Target: Hypoxanthine phosphoribosyltransferase, from Bacteria.

Target sequence: MTIQNDISEIVLSVEDIEAINKELGARITKDYEGKKPVLVGLLKGSIMFMADLIKHVDTHMEIDFMDVSSYVGTKSTGEVKILKDLSTSVEGRHIIIVEDIVETGTTLNSIIEFLTYRKAASIEIVTLLDKPVPERKLDVEVKYIGTKIPDGFVVGYGLDFDQQYRNLPYIGLLKPEFYS

Starting binder sequence: MSEESVLEEFMAYDARFLKEDLGITDEEYIRSFVKRQARIFKKFWKRLLKRRGMTMEEYFEIFKKR

Predicted starting complex, target first:
């Protein structure tokens, strides 16, 4: 029995993801030459994208991670709880937030506020997936986009449903019977 | 409009976004990105949205409006 049977369509194959990682890595390399950027992965979903993307960032750089969650028990207000914070200071550093998917962007707005308050020199976003939704609330443009995807329930390559499917090596559409 | 005509408009829209909004000048990168996007757009519409009665034109309009 395999979790791949729960997938109706492959959206991004392993080959697509590798091509995207090479393309984004090359752009970041060029744009951040000499700046020693800190790539900040948002756990848990960005884990595979971060790991593969940085192999193509051919300049001096650092990595760090944050684990944040929406506040439980309240409405989606944009407030977050930091479960795991950065290990080093971001003051004066050039930060690239690494996301698996951008939809509404409310969590990203909060993270950008944190990093701005902590005096980061610059803040940009790299996302593997950009999902154009009517309720988009992100205040900034995403500079580095792997691919835009249409509406649909995607999993794999770190993206989950109910903590499952993160371990698929590709991005796929989850069959409706597993989330309706 | 035909599906091919809508797809051509989608690809042109995507190319303008990369050039004008993101400032990308690498034409090989733009072609690679746009081609991948068009494949995904067509596949997703065919597999999910068409059976709901949505035309490819209607789906493209959703993409243009966030």
């Amino acid at each position: 029995m395999t979790i791949q049977n729960d997938i109706s369509e492959i959206v991004l194959s392993v080959e697509d993801i590798e091509a995207i990682n090479k393309e984004l890595g090359a752009r970041i390399t060029k744009d951040y030459e000499g700046k020693k950027p800190v790539l900040v992965g948002l756990l848990k979903g960005s884990i595979m994208f971060m790991a593969d993307l940085i192999k193509h960032v051919d300049t001096h750089m650092e990595i760090d991670f944050m684990d944040v969650s929406s506040y439980v028990g309240t409405k989606s207000t944009g407030e977050v709880k930091i479960l795991k914070d950065l290990s080093t200071s971001v003051e004066g550093r050039h930060i690239i937030i690494v996301e698996d998917i951008v939809e509404t962007g409310t969590t990203l707005n909060s993270i950008i506020e944190f990093l701005t308050y902590r005096k980061a020199a610059s803040i940009e976003i790299v996302t593997l997936l950009d999902k154009p939704v009517p309720e988009r609330k992100l205040d900034v443009e995403v500079k580095y986009i792997g691919t835009k995807i249409p509406d649909g329930f995607v999993v794999g390559y770190g993206l989950d449903f109910d903590q499952q499917y993160r371990n698929l090596p590709y991005i796929g559409l989850l069959k409706p019977e597993f989330y309706s | 409009m035909s599906e091919e005509s809508v797809l051509e408009e989608f690809m042109a829209y995507d190319a303008r976004f990369l050039k004008e909004d993101l400032g990308i000048t690498d034409e090989e990168y733009i072609r690679s990105f746009v081609k991948r996007q068009a494949r995904i757009f067509k596949k997703f519409w065919k597999r999910l949205l068409k059976r709901r009665g949505m035309t490819m034109e209607e789906y493209f309009e959703i993409f243009k409006k966030r």

Both the structures and the binding outcomes described here were computed from models of the target and binder together; none was measured.

## Mutant 1: Tyr29→Phe and Phe63→Trp

The starting design was the first reference. In it, the binder's Tyr29, on helix 2, lay against Glu23 and Arg27 of a target helix. Its Phe63, on helix 3, covered Lys148 and Pro150 in a target loop. The first mutation removed a hydroxyl and the second enlarged an aromatic ring.

The mutant was a far poorer predicted binder, and the reference stayed. The model did not settle on a trustworthy arrangement of the two proteins, so there were no new contacts to interpret. With two mutations made together, the loss could not be assigned to either.

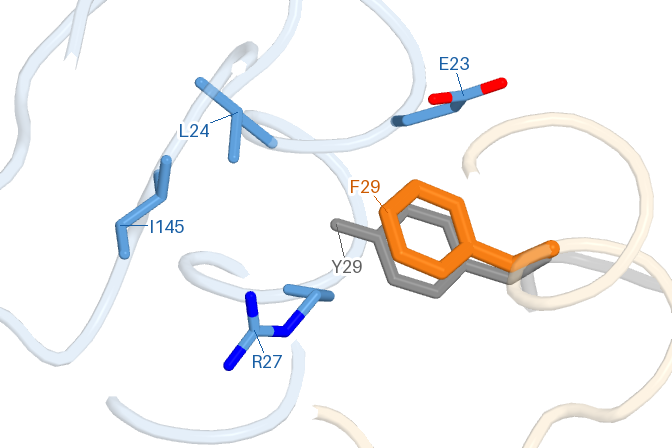
Tyr29→Phe on the binder, with the old side chain in gray, the new one in orange and target residues Glu23, Leu24, Arg27 and Ile145 in blue; the mutant is laid onto the earlier pose. Here and below, any dashes link polar atoms that lie close in one sampled model; a bond that most other predictions lack is treated as absent in the text.

## Mutant 2: Phe17→Tyr, Ile24→Gln and Gln37→Trp

Phe17, on the binder's helix 1, packed against the target's Ile145 and Lys148. Ile24, in the loop after that helix, rested on Arg27. Gln37, on helix 2, packed on Thr147 and Lys148, and its side chain hydrogen-bonded to Thr147 and to the backbone of Lys148.

Computed binding went down sharply, and the reference was kept. Again no dependable pose emerged. The mutations put a hydroxyl on one apolar residue, replaced another with a polar one, and exchanged a hydrogen-bonding amide for a bulky ring. Any of these might have been harmful, but the trio cannot show which was.

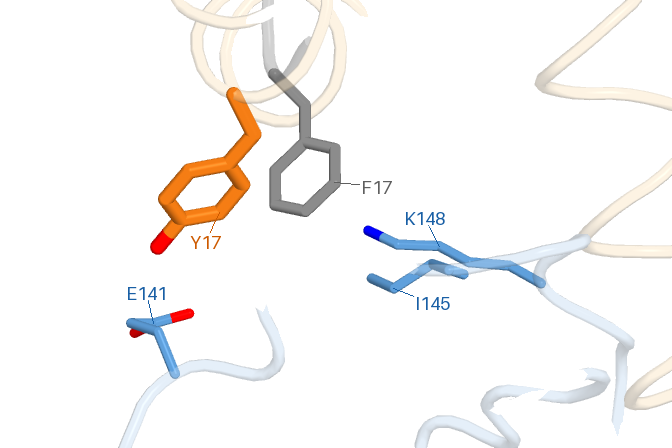
Phe17→Tyr on the binder near target residues Glu141, Ile145 and Lys148, with the mutant laid onto the earlier pose.

## Mutant 3: Asp14→Glu and Lys43→Leu

Asp14, on helix 1, made no steady contact with the target. Lys43, on helix 2, formed a salt bridge with Glu9 on a target strand, and its side chain hydrogen-bonded to the backbone of Ile10.

This mutant was predicted to bind better and became the new reference, carrying both mutations forward. Glu14 now reached Lys148, packing on it and forming a salt bridge. Leu43 gave up its polar contacts and packed on Glu9 and Val11. Nearby, Arg36 gained a hydrogen bond to the backbone of Gly146, Arg39 gained one to the backbone of Val11, and Ile40 packed on Val11. A likely reason is that a longer acid suited Lys148 while an apolar side chain suited Val11, though the pair does not reveal how much each contributed.

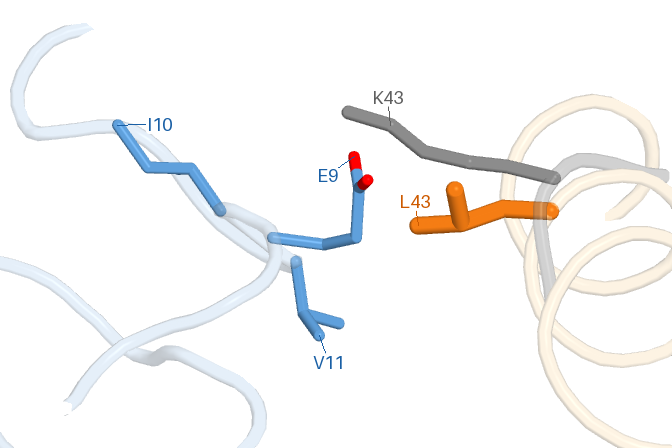
Lys43→Leu on the binder beside target residues Glu9, Ile10 and Val11.

## Mutant 4: Ile24→Val

The loop residue Ile24 still packed on the target's Arg27. Valine is also apolar and branched, but smaller by one carbon.

The mutant was superior by the score, so Val24 joined the reference. Yet its own contact with Arg27 shrank to almost nothing. New contacts appeared elsewhere on the binder: Leu48 packed on Leu173, and Arg52 formed a salt bridge with Asp151. The local contacts do not explain the gain, and whether the distant ones caused it is uncertain.

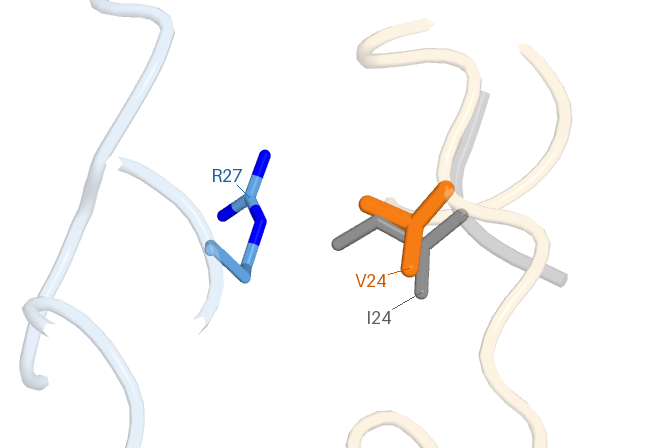
Ile24→Val on the binder near the target's Arg27.

## Mutant 5: Phe63→Trp

In the current reference, Phe63 packed on Lys148, Ile149 and Pro150. This mutation had appeared earlier only alongside another; here it was made alone.

Predicted binding was essentially unchanged, and the reference retained Phe63. Trp63 covered the same three target residues. The binder's Arg66 gained packing on Pro132, while Leu48 lost Leu173 and Arg52 lost its salt bridge with Asp151. Both side chains are large and aromatic, which probably explains why one could stand in for the other.

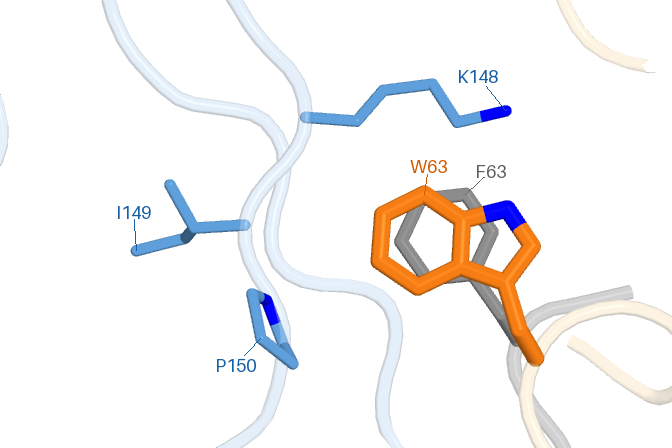
Phe63→Trp on the binder against target residues Lys148, Ile149 and Pro150.

## Mutant 6: Arg36→Lys

Arg36 sat on helix 2 amid several target groups. It packed on Ile20, formed a salt bridge with Glu23, and hydrogen-bonded to Thr147 and to the backbone of Gly146. Lysine keeps the positive charge but has a different, smaller charged group.

The mutant was predicted to bind far worse, and Arg36 was retained. Lys36 kept the packing and both hydrogen bonds but lost the salt bridge with Glu23. The salt bridge between Arg52 and Asp151 also disappeared, although the preceding mutant had lost it at no predicted cost. The likelier reason is that positive charge alone was not enough: arginine's broader charged group could serve Glu23 and the loop together.

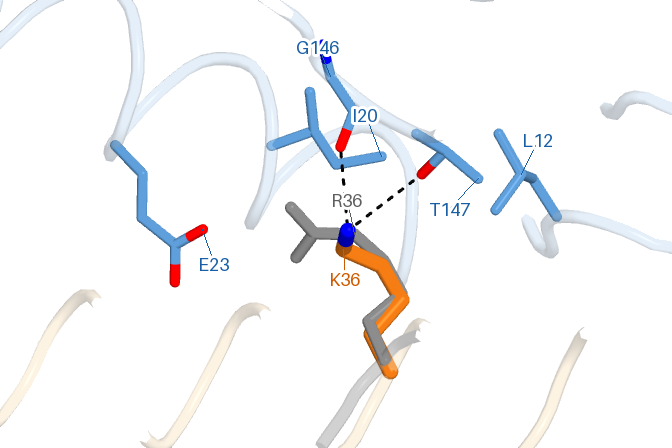
Arg36→Lys on the binder among target residues Leu12, Ile20, Glu23, Gly146 and Thr147.

## Mutant 7: Leu22→Met and Arg36→Phe

Leu22, near the end of helix 1, packed on the target's Lys143. Arg36 still held the contacts with Ile20, Glu23, Gly146 and Thr147 described above.

By the score the mutant was greatly inferior, and neither mutation was kept. No reliable pose was obtained, so its contacts cannot be compared. Phenylalanine can neither pair with Glu23 nor replace arginine's hydrogen bonds, which plausibly hurt, but the part played by Met22 remains unknown.

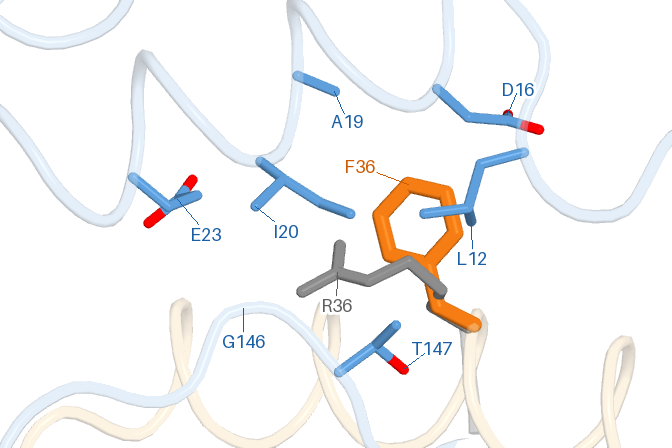
Arg36→Phe on the binder near target residues Leu12, Asp16, Ala19, Ile20, Glu23, Gly146 and Thr147, with the mutant laid onto the earlier pose.

## Mutant 8: Arg39→His

Arg39, one helical turn beyond Arg36 on the binder, formed a salt bridge with the target's Asp16 and hydrogen-bonded to the backbone of Val11. Histidine is shorter and often uncharged.

Computed binding barely moved, and the reference kept Arg39. His39 made no steady contact with the target, while Arg36 added packing on Thr147. The contacts do not fully explain why so visible a loss cost so little; the Arg39 interactions may simply have contributed modestly.

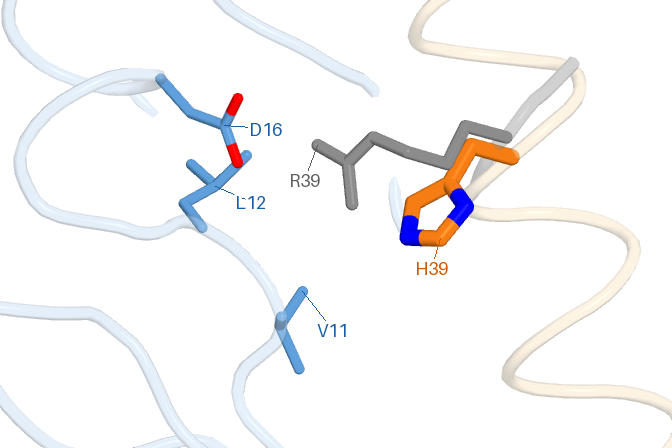
Arg39→His on the binder near target residues Val11, Leu12 and Asp16.

## Mutant 9: Asp21→Arg

Asp21, on helix 1, lay close to Glu141 in a target loop, placing two negative charges near each other. The mutation reversed the binder's charge.

This was a better predicted binder, and Arg21 entered the reference. The new side chain formed a salt bridge with Glu141. Replacing a repulsion with an attraction is the natural explanation, and no other mutation was present to confuse it.

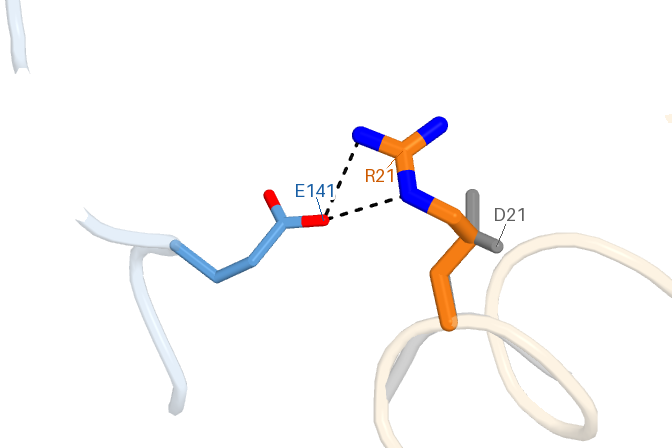
Asp21→Arg on the binder near the target's Glu141.

## Mutant 10: Glu14→Asp

Glu14 had entered the reference together with Leu43. It packed on Lys148 and formed a salt bridge with it. This mutation restored the original aspartate, which has the same charge on a shorter side chain.

Predicted binding was reduced, so Glu14 stayed. Asp14 scarcely met Lys148, and the salt bridge was gone, although Arg66 picked up packing on Pro134. The shorter reach probably accounts for the loss. Made alone, the mutation also gave separate support for glutamate at this position.

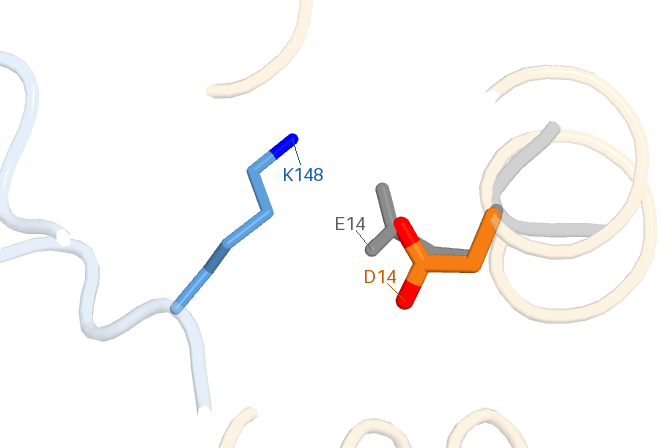
Glu14→Asp on the binder near the target's Lys148.

## Mutant 11: Phe63→Gln

Phe63 packed on Lys148 and Pro150 in the reference. Glutamine replaced the ring with a flexible polar side chain.

The mutant was predicted to bind worse, and Phe63 remained. Gln63 had only a marginal contact with Pro150 and none listed with Lys148. Elsewhere, Phe44 lost its packing on Ile149 and Arg52 its salt bridge with Asp151. The loss of broad aromatic packing is a plausible reason, consistent with tryptophan having been tolerated here.

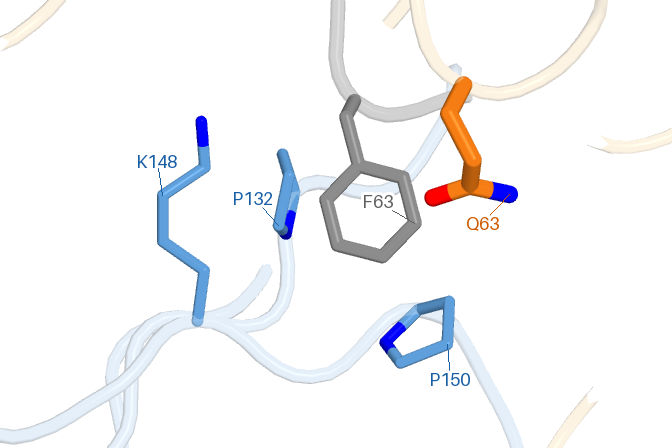
Phe63→Gln on the binder near target residues Pro132, Lys148 and Pro150.

## Mutant 12: Arg36→Asp and Tyr59→His

Arg36 again packed on Ile20, paired with Glu23 and hydrogen-bonded to the backbone of Gly146. Tyr59, on helix 3, packed on Pro150.

Predicted binding fell heavily, and the reference was unchanged. Asp36 made no steady contact, whereas His59 still packed on Pro150. Tyr29 lost its hydrogen bond to Arg27, Phe44 its packing on Ile149, and Arg52 its salt bridge with Asp151. Putting a negative charge where arginine had faced Glu23 was probably unfavorable, but the effect of His59 was not isolated.

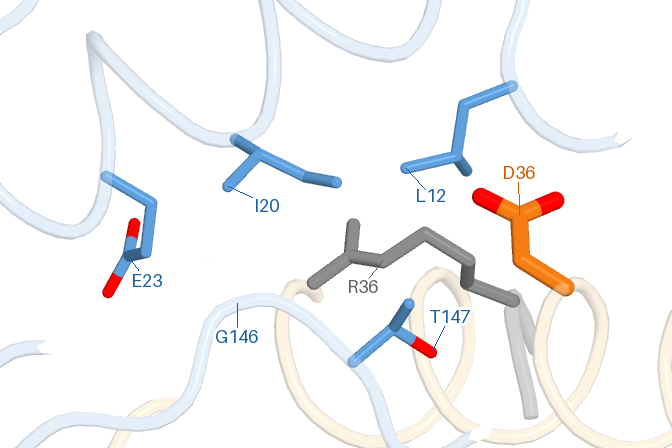
Arg36→Asp on the binder near target residues Leu12, Ile20, Glu23, Gly146 and Thr147.

## Mutant 13: Tyr29→Phe, Arg39→Phe and Phe63→Leu

Tyr29 packed on Glu23 and Arg27 and now also hydrogen-bonded to Arg27 and to the backbone of Ile145. Arg39 held Asp16 and the backbone of Val11, while Phe63 covered Lys148 and Pro150.

The mutant was inferior by the score, and none of its mutations was adopted. Phe29 kept the packing but lost both hydrogen bonds. Phe39 only grazed Ile10 and Val11, and Leu63 kept Pro150 but not Lys148. Leu22 and Phe33 gained some packing, while Phe44 lost Ile149 and Arg52 lost Asp151. Lost polar contacts and a smaller apolar surface may both have mattered; this combination cannot divide the blame.

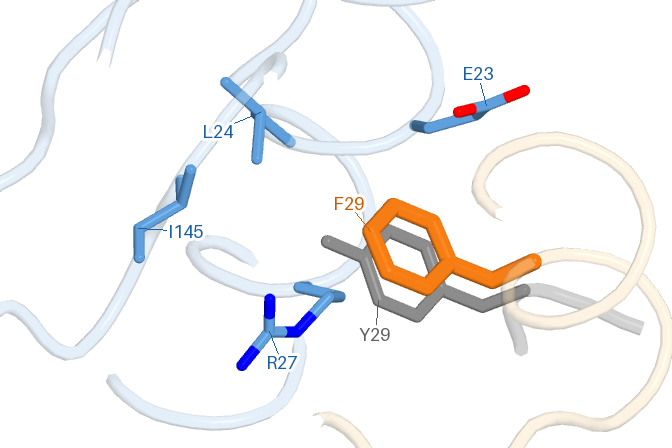
Tyr29→Phe on the binder, from the triple mutant, near target residues Glu23, Leu24, Arg27 and Ile145.

## Mutant 14: Tyr29→Phe

Here the Tyr29 mutation was tested alone, against the same packing and hydrogen bonds.

Computed binding went down, and Tyr29 was kept. Phe29 still packed on Glu23 and Arg27, but the hydrogen bonds to Arg27 and the backbone of Ile145 were gone. Since the ring remained in place, the missing hydroxyl is the likely cause.

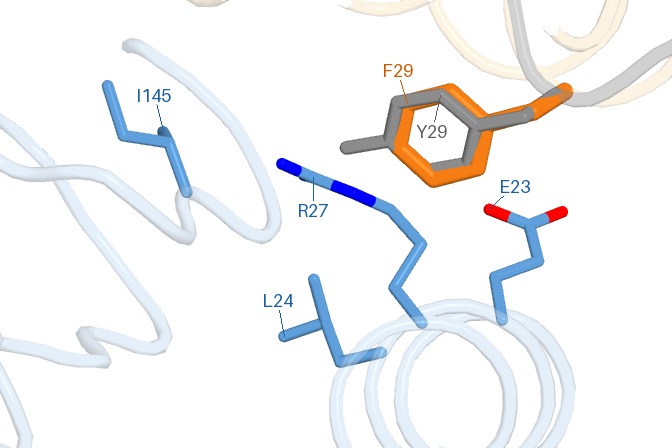
Tyr29→Phe on the binder, as a single mutation, near target residues Glu23, Leu24, Arg27 and Ile145.

## Mutant 15: Tyr29→Phe, Leu48→Gln and Ile62→Val

Besides the Tyr29 contacts just described, the reference had Leu48 on helix 2 packing on Leu173 and Ile62 on helix 3 packing on Pro150.

This was a poorer predicted binder, and the reference held. Phe29 again lost its hydrogen bonds, Gln48 exchanged packing for a hydrogen bond to Asp151, and Val62 had no steady contact. Arg47 lost its salt bridge with Glu9, and Arg52 lost its own with Asp151. Phe33 gained Lys148, Arg47 gained Leu173, and Arg66 gained a hydrogen bond to the backbone of Pro150. Phe29 was already known to be unfavorable alone; the effects of the other two mutations remain open.

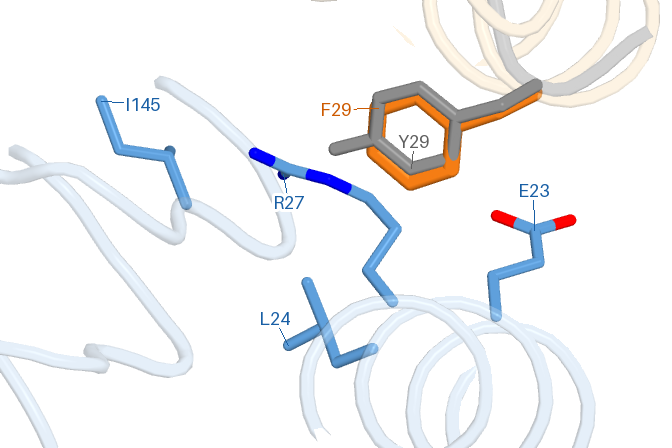
Tyr29→Phe on the binder, from the mutant also altered at positions 48 and 62, near target residues Glu23, Leu24, Arg27 and Ile145.

## Mutant 16: Ser32→Arg, Phe33→Trp and Ile40→Val

All three residues lay on helix 2. Ser32 hydrogen-bonded to Glu23, Phe33 packed on Ile145, and Ile40 packed on Val11 and Ile149.

The mutant was predicted to bind better and replaced the reference, with all three mutations retained. Arg32 formed a salt bridge with Glu23. Trp33 packed on Ile145 and Lys148, and its side chain hydrogen-bonded to the backbone of Ile145 and Gly146. Val40 packed on Val11 and Thr147. Ile62 gained Pro132, while Phe44 lost Asp151 and Arg52 lost its salt bridge with that residue. Added charge pairing and a larger aromatic surface plausibly helped, but the three contributions were not separated.

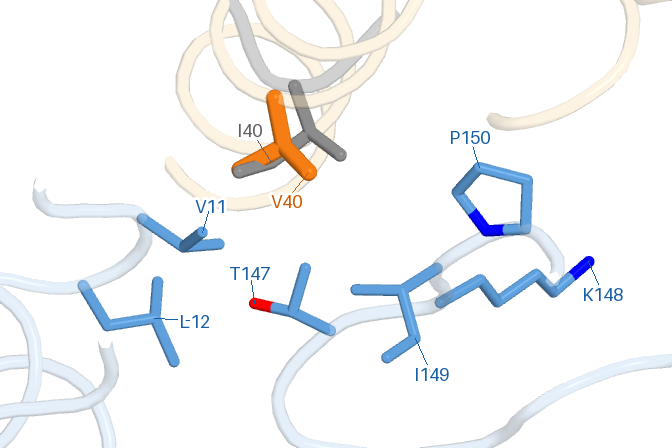
Ile40→Val on the binder near target residues Val11, Leu12, Thr147, Lys148, Ile149 and Pro150.

## The best design

The last mutant was the best overall, and a far better predicted binder than the starting design. It carried Asp14→Glu, Asp21→Arg, Ile24→Val, Ser32→Arg, Phe33→Trp, Ile40→Val and Lys43→Leu.

Best binder sequence: MSEESVLEEFMAYEARFLKERLGVTDEEYIRRWVKRQARVFKLFWKRLLKRRGMTMEEYFEIFKKR

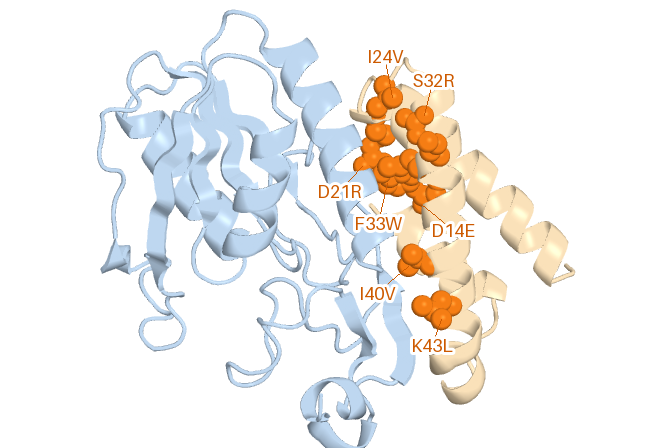
The whole complex, with the target in pale blue, the binder in pale orange and the side chains that differ from the starting design shown as orange spheres.

## What this target wants from a binder

The predictions favor a helix 2 that combines charge with apolar packing. Position 36 calls for arginine, facing Glu23, Ile20 and the loop at Gly146 and Thr147. Lysine alone was much worse there, and phenylalanine and aspartate appeared only in mutants that also fared much worse. Position 29 favors tyrosine: phenylalanine kept the packing but not the hydrogen bonds, and was worse when tested alone.

On helix 1, the predictions favor charges opposite to the target's: glutamate at 14, long enough to reach Lys148, and arginine at 21 to meet Glu141. On helix 3, position 63 wants a large aromatic side chain over Lys148 and Pro150. Phenylalanine and tryptophan were about equal there, while glutamine was worse.

Other preferences are less certain. Leucine at 43, beside Val11, and the set of arginine at 32, tryptophan at 33 and valine at 40 came in successful combinations. Valine at 24 helped by itself, for reasons the contacts leave unclear. Arginine at 39 formed attractive contacts, yet histidine cost almost nothing.

The changes to avoid are those that place like charges together, shorten a side chain that must reach its partner, or remove a hydroxyl or aromatic surface already in use. Contact counting alone is a poor guide: the salt bridge between Arg52 and Asp151 vanished from mutants that held steady or improved as well as from some that declined.